# Shaping a Minibinder for a Bacterial UPF0235 Protein

The target is A2W26_06695, a bacterial protein of the UPF0235 family.

Target sequence: MCVGVRVSPSSSRVEVRGPYGERLKVALSAPPEDNRANHQLEEVLAEWLDVGREQVGVQAGHASRDKVVAFTGIDQAELRTRLERLLRERQERTGAR

The site spans strands bearing R6, S8, R17 and K25, and loops that include P9 to R13, P32, E33 and H62 to R65. The binder is a helical, 94-residue minibinder.

Starting design: SSLYERFVIAMLKVFDELVKNGYITEKEKNNFVDEDDIIDSFELAVKLAKKGLSDEEIIKNIVKRYESDLSKKVRKVLFEYMMKNLKEIIEELQ

Modelled complex:
């Protein structure tokens, strides 16, 4: 399954920012050049969605803020459920202020 | 805060001037400039000011956030526009 991701690089925070159209918006601390932002994105998505690092890979947009991330070895409905939970938890944290 | 609000206004003015002067299109601006992007630039400025970087060094780092979005030529102009519009705001962070 592929997920569209919009990245904000060189951020002071590493966090999900919410939906962005049909994509997931993510802030990363890594700079945009080389594979540093891409490696951090793969690492944090694996952690947030509770999958193995080998199950997550940037498939397109390596040099762009707009990326396509592939997930392997997880059911599509389950991945969507985890994504929706991630977004709901982010919203509850910002709304609690 | 009024300082954050001034930063937002100045950042929007900078990118609007890039559009007005033909360096980027409105569609291009909307691809990489939004509220979250401006927040990240502001927080970077605060972080670097706490580390004691000069306003010029801080602005260079903000411009670097756009190196995958903008050509080197356009980033040079962006730097000049940011020095004009953000310098005093960044000095107040220090």
């Amino acid at each position: 399954m592929c997920v569209g991701v919009r990245v904000s690089p060189s951020s002071s925070r590493v966090e999900v920012r919410g939906p962005y159209g049909e994509r997931l918006k993510v802030a990363l601390s890594a700079p945009p050049e080389d594979n540093r932002a891409n490696h951090q994105l793969e690492e944090v998505l694996a952690e947030w969605l509770d999958v193995g690092r080998e199950q997550v890979g940037v498939q397109a947009g390596h040099a762009s803020r707009d990326k396509v991330v592939a997930f392997t070895g997880i059911d599509q409905a389950e991945l969507r459920t985890r994504l929706e939970r991630l977004l709901r938890e982010r919203q509850e944290r910002t709304g609690a202020r | 805060s009024s300082l954050y609000e001034r930063f937002v206004i100045a950042m929007l003015k900078v990118f609007d001037e890039l559009v007005k002067n033909g360096y980027i299109t409105e569609k291009e601006k909307n691809n990489f400039v939004d509220e979250d992007d401006i927040i990240d630039s502001f927080e970077l400025a605060v972080k670097l000011a706490k580390k004691g970087l000069s306003d010029e060094e801080i602005i260079k780092n903000i411009v670097k956030r756009y190196e995958s979005d903008l050509s080197k030529k356009v980033r040079k102009v962006l730097f000049e526009y940011m020095m004009k519009n953000l310098k005093e705001i960044i000095e107040e962070l220090q």

All structures and binding outcomes here are computed predictions, with nothing measured. Each trial mutates the current lead, initially the starting design, and is ranked against it. Target residues are always marked as such; all others are the binder's.

## Trial 1: S68G

Problem: Loop residue S68 grazes target P32 and A63. What happens without its side chain?

Solution: S68G ranks higher and becomes the current lead. Glycine only skims target A63 to R65, but neighboring D69 gains a salt bridge to target R6, while F32 and D36 lose some packing. A more flexible loop may let D69 settle better.

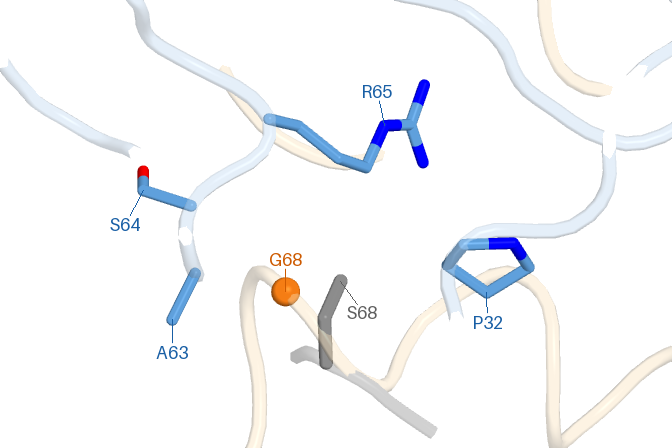
S68G near target P32 and A63 to R65, with the old side chain gray, the new orange and target residues blue. Only one of the repeated predictions is pictured each time, with dashes for its possible hydrogen bonds; the text goes by what most predictions agree on, which may be fewer bonds.

## Trial 2: D37I and R65N

Problem: In helix 3, D37 salt-bridges target R65. The binder's own R65, in helix 4, hydrogen-bonds to target S8 and the P9 backbone and packs against target S10. Can neutral residues replace both?

Solution: The pair ranks far lower, with no reliable docking predicted. Losing either the acid or arginine's reach could be responsible.

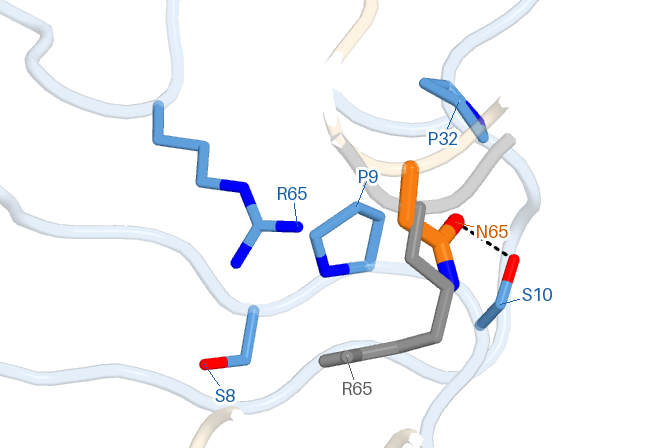
R65N beside target S8 to S10, P32 and R65.

## Trial 3: G68E

Problem: G68 lightly brushes target A63 to R65. How does glutamate fare there?

Solution: It ranks lower. E68 packs against target P32 and A63, but D69 loses its bridge to target R6, suggesting that a side chain here hinders the loop's placement.

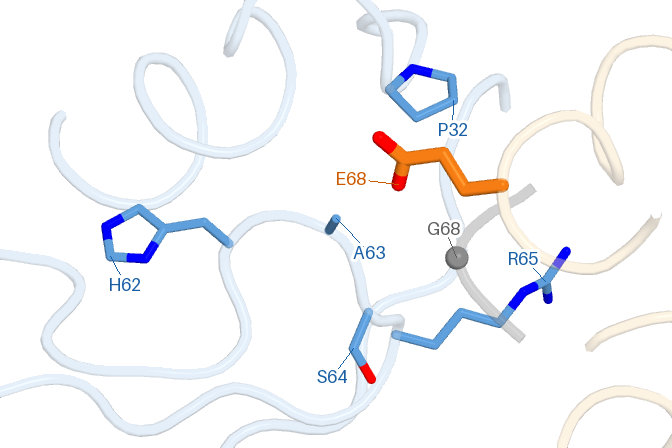
G68E beside target P32 and H62 to R65.

## Trial 4: K64R

Problem: K64 in helix 4 pairs with target E33. Does the choice of base matter?

Solution: The ranking holds steady, so K64 stays. Arginine makes the same salt bridge, which likely explains the tie.

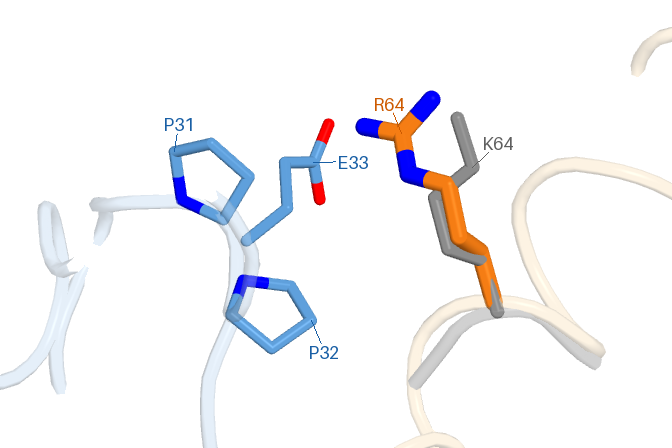
K64R near target P31, P32 and E33.

## Trial 5: D69Q

Problem: Loop residue D69 bridges target R6 and R65, close to the like-charged target D66. What does glutamine do?

Solution: D69Q ranks far lower, and the binder's placement becomes uncertain. Lost charge, added length or both may be the cause.

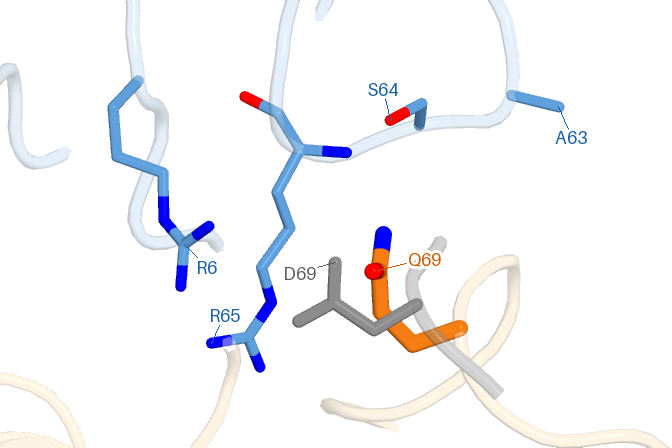
D69Q near target R6 and A63 to R65.

## Trial 6: N31G and D36P

Problem: N31 in helix 2 hydrogen-bonds to target R6, R23 and D66. D36 in helix 3 rests on target R17 and bridges target K25. What follows from glycine and proline?

Solution: This design ranks far lower and has no dependable docked structure. Both mutations remove polar side chains and can disturb helices, so either might be at fault.

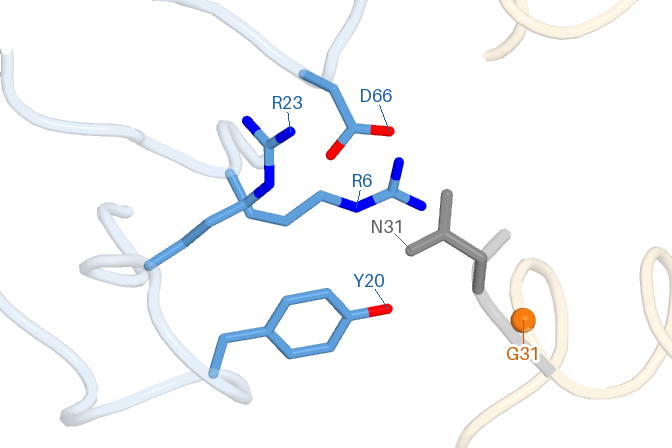
N31G among target R6, Y20, R23 and D66.

## Trial 7: D36E and K64E

Problem: D36 pairs with target K25, and K64 with target E33. What if both become glutamate?

Solution: The rank barely moves, and neither is kept. E36 preserves aspartate's contacts, while E64 loses its bridge and merely grazes target P32. That bridge looks dispensable, though Y66's new packing on target R65 may compensate.

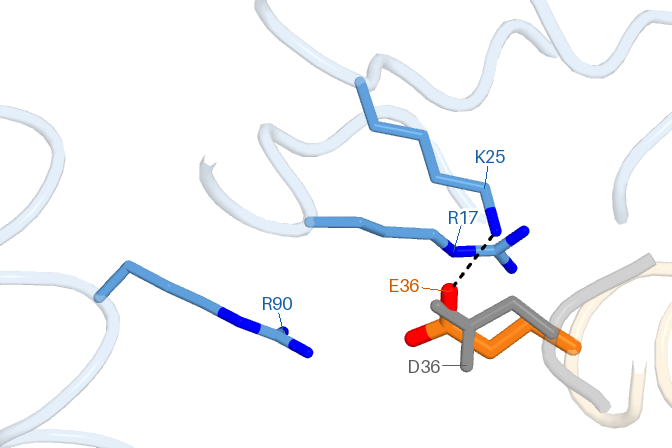
D36E near target R17, K25 and R90.

## Trial 8: Y66D and E67M

Problem: Y66 in helix 4 hardly reaches target R65. Loop residue E67 lies against target P32, near the like-charged target E33. How do aspartate and methionine compare?

Solution: Together they rank higher and join the current lead. D66 bridges target R65, and M67 keeps the proline contact without the repulsion. D69 trades its salt bridges for hydrogen bonds to target S64 and the target R65 backbone. Either mutation could drive the gain.

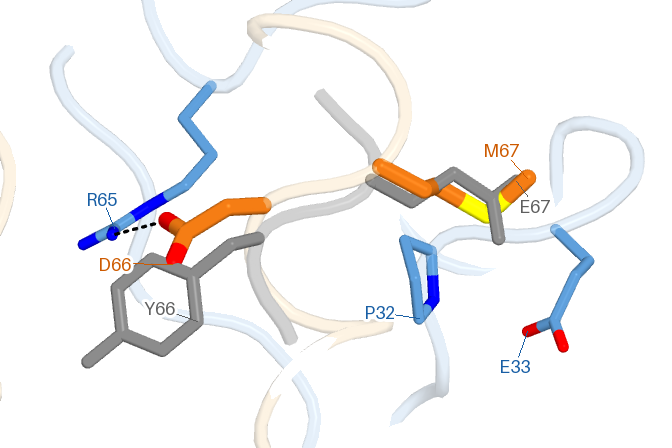
E67M and Y66D near target P32, E33 and R65.

## Trial 9: N31Q and E43Q

Problem: N31 now hydrogen-bonds to target R6 and Y20. E43 in helix 3 engages target S12 and R13. Can glutamine serve at both?

Solution: The result is about level, leaving the current lead unchanged. Bonds to target R6 and S12 survive, while those to target Y20 and R13 go and so appear nonessential.

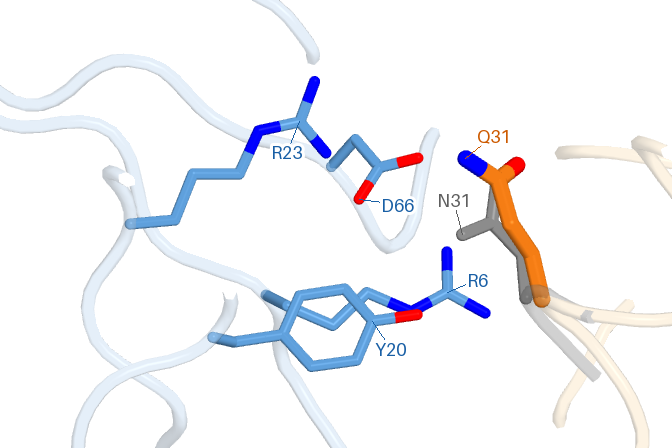
N31Q among target R6, Y20, R23 and D66.

## Trial 10: M67R

Problem: M67 sits against target P32. What does a positive charge do here?

Solution: M67R ranks far lower. Yet arginine packs on target P32 and E33 and hydrogen-bonds to the proline's backbone, so the contacts don't explain the drop.

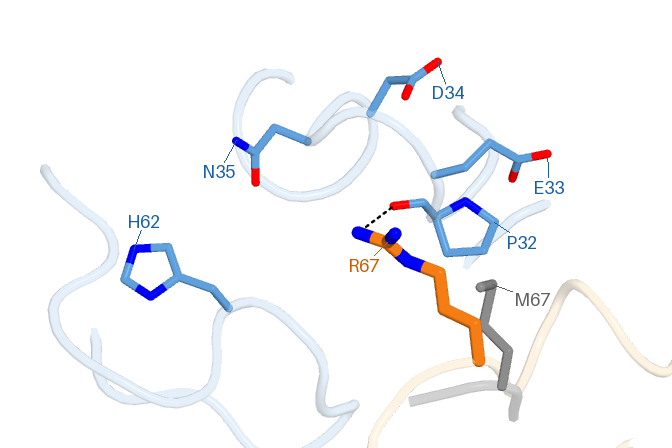
M67R near target P32 to N35 and H62.

## Trial 11: E43S and R65W

Problem: E43 contacts target S12 and R13, while binder R65 lines target S8 to S10. How do serine and tryptophan fare?

Solution: They rank far lower. S43 makes no lasting contact, and W65 leans on target R65 instead. D40 also loses its bond to target S8, and binder D66 its salt bridge. Weakened hydrogen bonding along the serine-rich stretch is a plausible cause, though neither mutation is isolated.

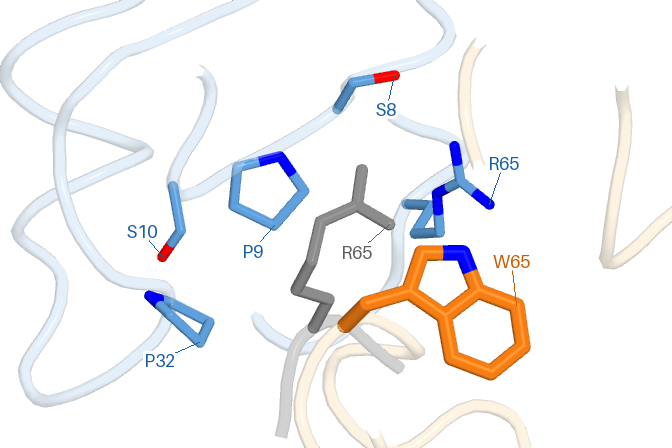
R65W beside target S8 to S10, P32 and R65.

## Trial 12: D69T

Problem: D69 now hydrogen-bonds to target S64 and the target R65 backbone. Can threonine stand in?

Solution: It ranks about the same, and D69 stays. Threonine retains those bonds. Given glutamine's result in an earlier lead, a short polar side chain may matter more than charge.

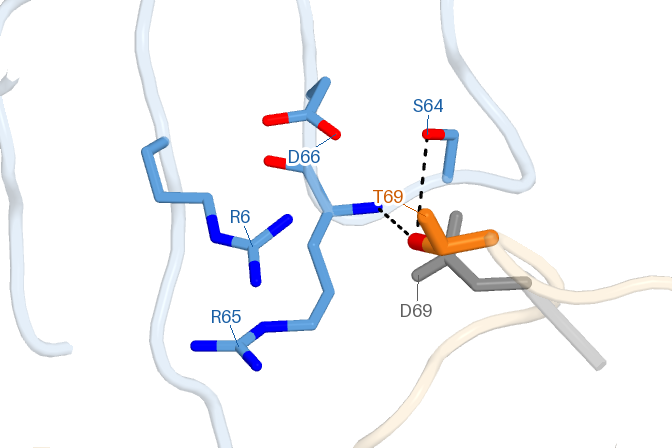
D69T near target R6 and S64 to D66.

## Trial 13: D36E and M67Y

Problem: D36 meets target R17 and K25, and M67 meets target P32. What about a longer acid and an aromatic ring?

Solution: The combination ranks far lower, without a trustworthy binding position. D36E was tolerated in trial 7, so suspicion falls on tyrosine's bulk, though the background differs.

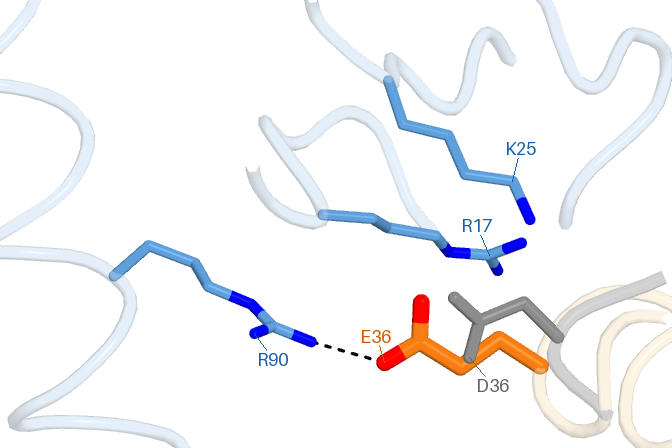
D36E alongside target R17, K25 and R90.

## Trial 14: D34E and D40S

Problem: Loop residue D34 bridges target K25. D40 in helix 3 hydrogen-bonds to target S8 and S11 and bridges target R17. What happens when one lengthens and the other shrinks?

Solution: The design ranks far lower, its docking unresolved. Removing D40's well-connected carboxylate seems the likelier cause, but D34E may contribute.

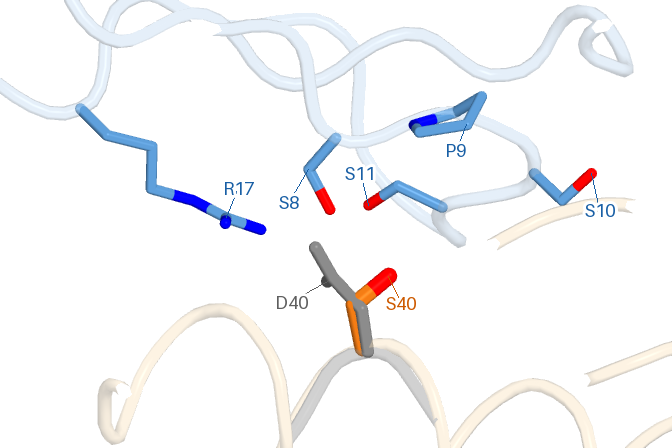
D40S, laid onto the earlier design's pose, near target S8 to S11 and R17.

## Trial 15: D37Q

Problem: D37 pairs with target R65. Can an amide take over?

Solution: D37Q ranks far lower, and no convincing complex emerges. Glutamine cannot form a salt bridge, so this lone mutation suggests the charge matters.

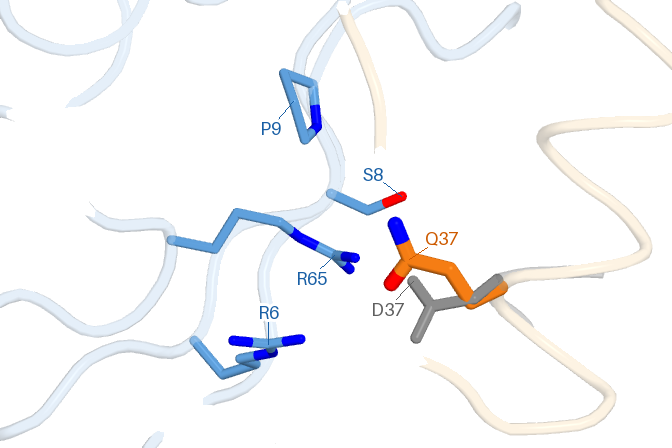
D37Q, laid onto the earlier design's pose, near target R6, S8, P9 and R65.

## Trial 16: F32Y and D36E

Problem: F32 in helix 2 just brushes target R6 and R65, while D36 contacts target R17 and K25. What do two conservative swaps do?

Solution: They rank far lower, with the binding arrangement in doubt. The old contacts offer little explanation. Tyrosine's hydroxyl may fit poorly, or D36E may not suit the current lead.

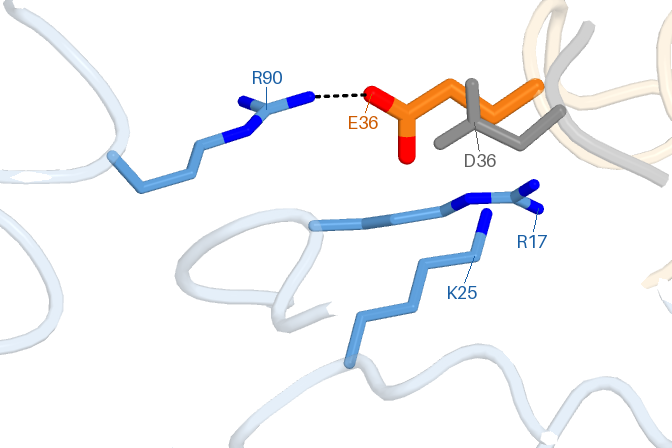
D36E with target R17, K25 and R90.

## Trial 17: D36E and D40Q

Problem: D36 and D40 both touch target R17, and D40 also bonds to target S8 and S11. How do glutamate and glutamine, respectively, compare?

Solution: This pair ranks far lower and yields no credible docking. As in trial 14, losing D40's charge is a reasonable suspect, but a second mutation clouds the reading.

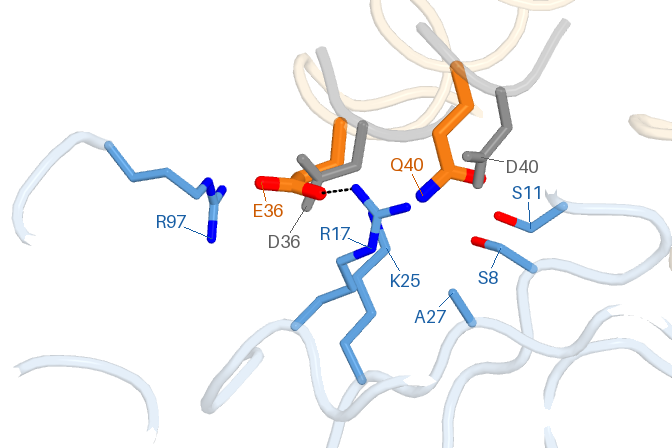
D40Q and D36E near target S8, S11, R17, K25, A27 and R97.

## Trial 18: D37E and S41N

Problem: D37 bridges target R65, while S41, along the same helix, has no stable target contact. What does enlarging both do?

Solution: The design ranks higher and becomes the current lead. E37 keeps the bridge and reaches target S8, which D40 and binder R65 release. M67 packs more widely, D36 loses its bridge to target K25, and N41 stays clear of the target. The longer acid is the likelier contributor, though it is not tested alone.

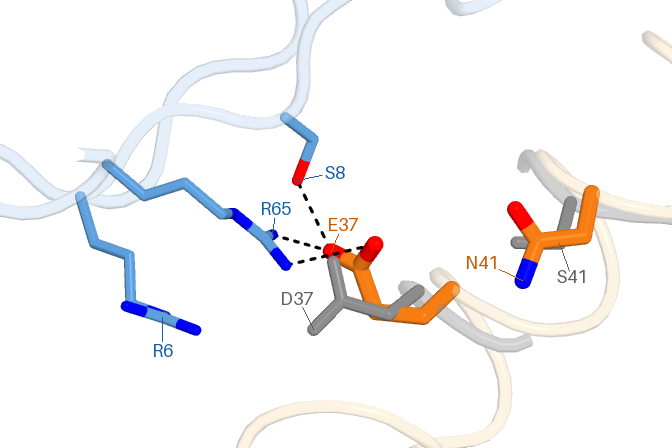
D37E and S41N near target R6, S8 and R65.

## What this target wants

The best design carries D37E, S41N, Y66D, E67M and S68G. It ranks far higher than the start, with a confidently predicted interface.

Final design: SSLYERFVIAMLKVFDELVKNGYITEKEKNNFVDEDEIIDNFELAVKLAKKGLSDEEIIKNIVKRDMGDLSKKVRKVLFEYMMKNLKEIIEELQ

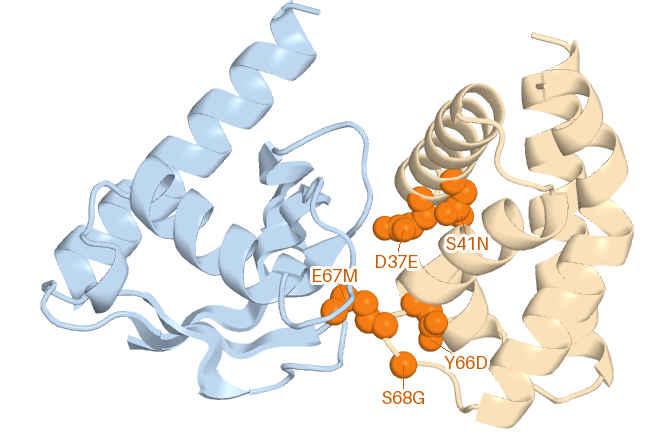
The final complex, target pale blue and binder pale orange, with side chains changed from the start as orange spheres.

The predictions favor acids facing this arginine-rich site: E37 for target R65 and S8, and D40 for target R17 and S11. D34 and E43 add bridges to target K25 and R13, though the latter seems optional. Binder R65 supplies a long hydrogen-bond donor for the target P9 backbone.

In the binder's loop, they favor flexible, nonpolar methionine at 67 against target P9, P32, S64 and R65, glycine at 68, and a short polar residue at 69 for target S64. D66 arrives with M67, but its salt bridge is absent from the final model. Position 64 appears permissive.

The clearest things to avoid are glutamine at 37 or 69, arginine at 67 and glutamate at 68. Replacing D40 or binder R65, putting tyrosine at 32 or 67, and combining N31G with D36P also look risky, on evidence from paired mutations only.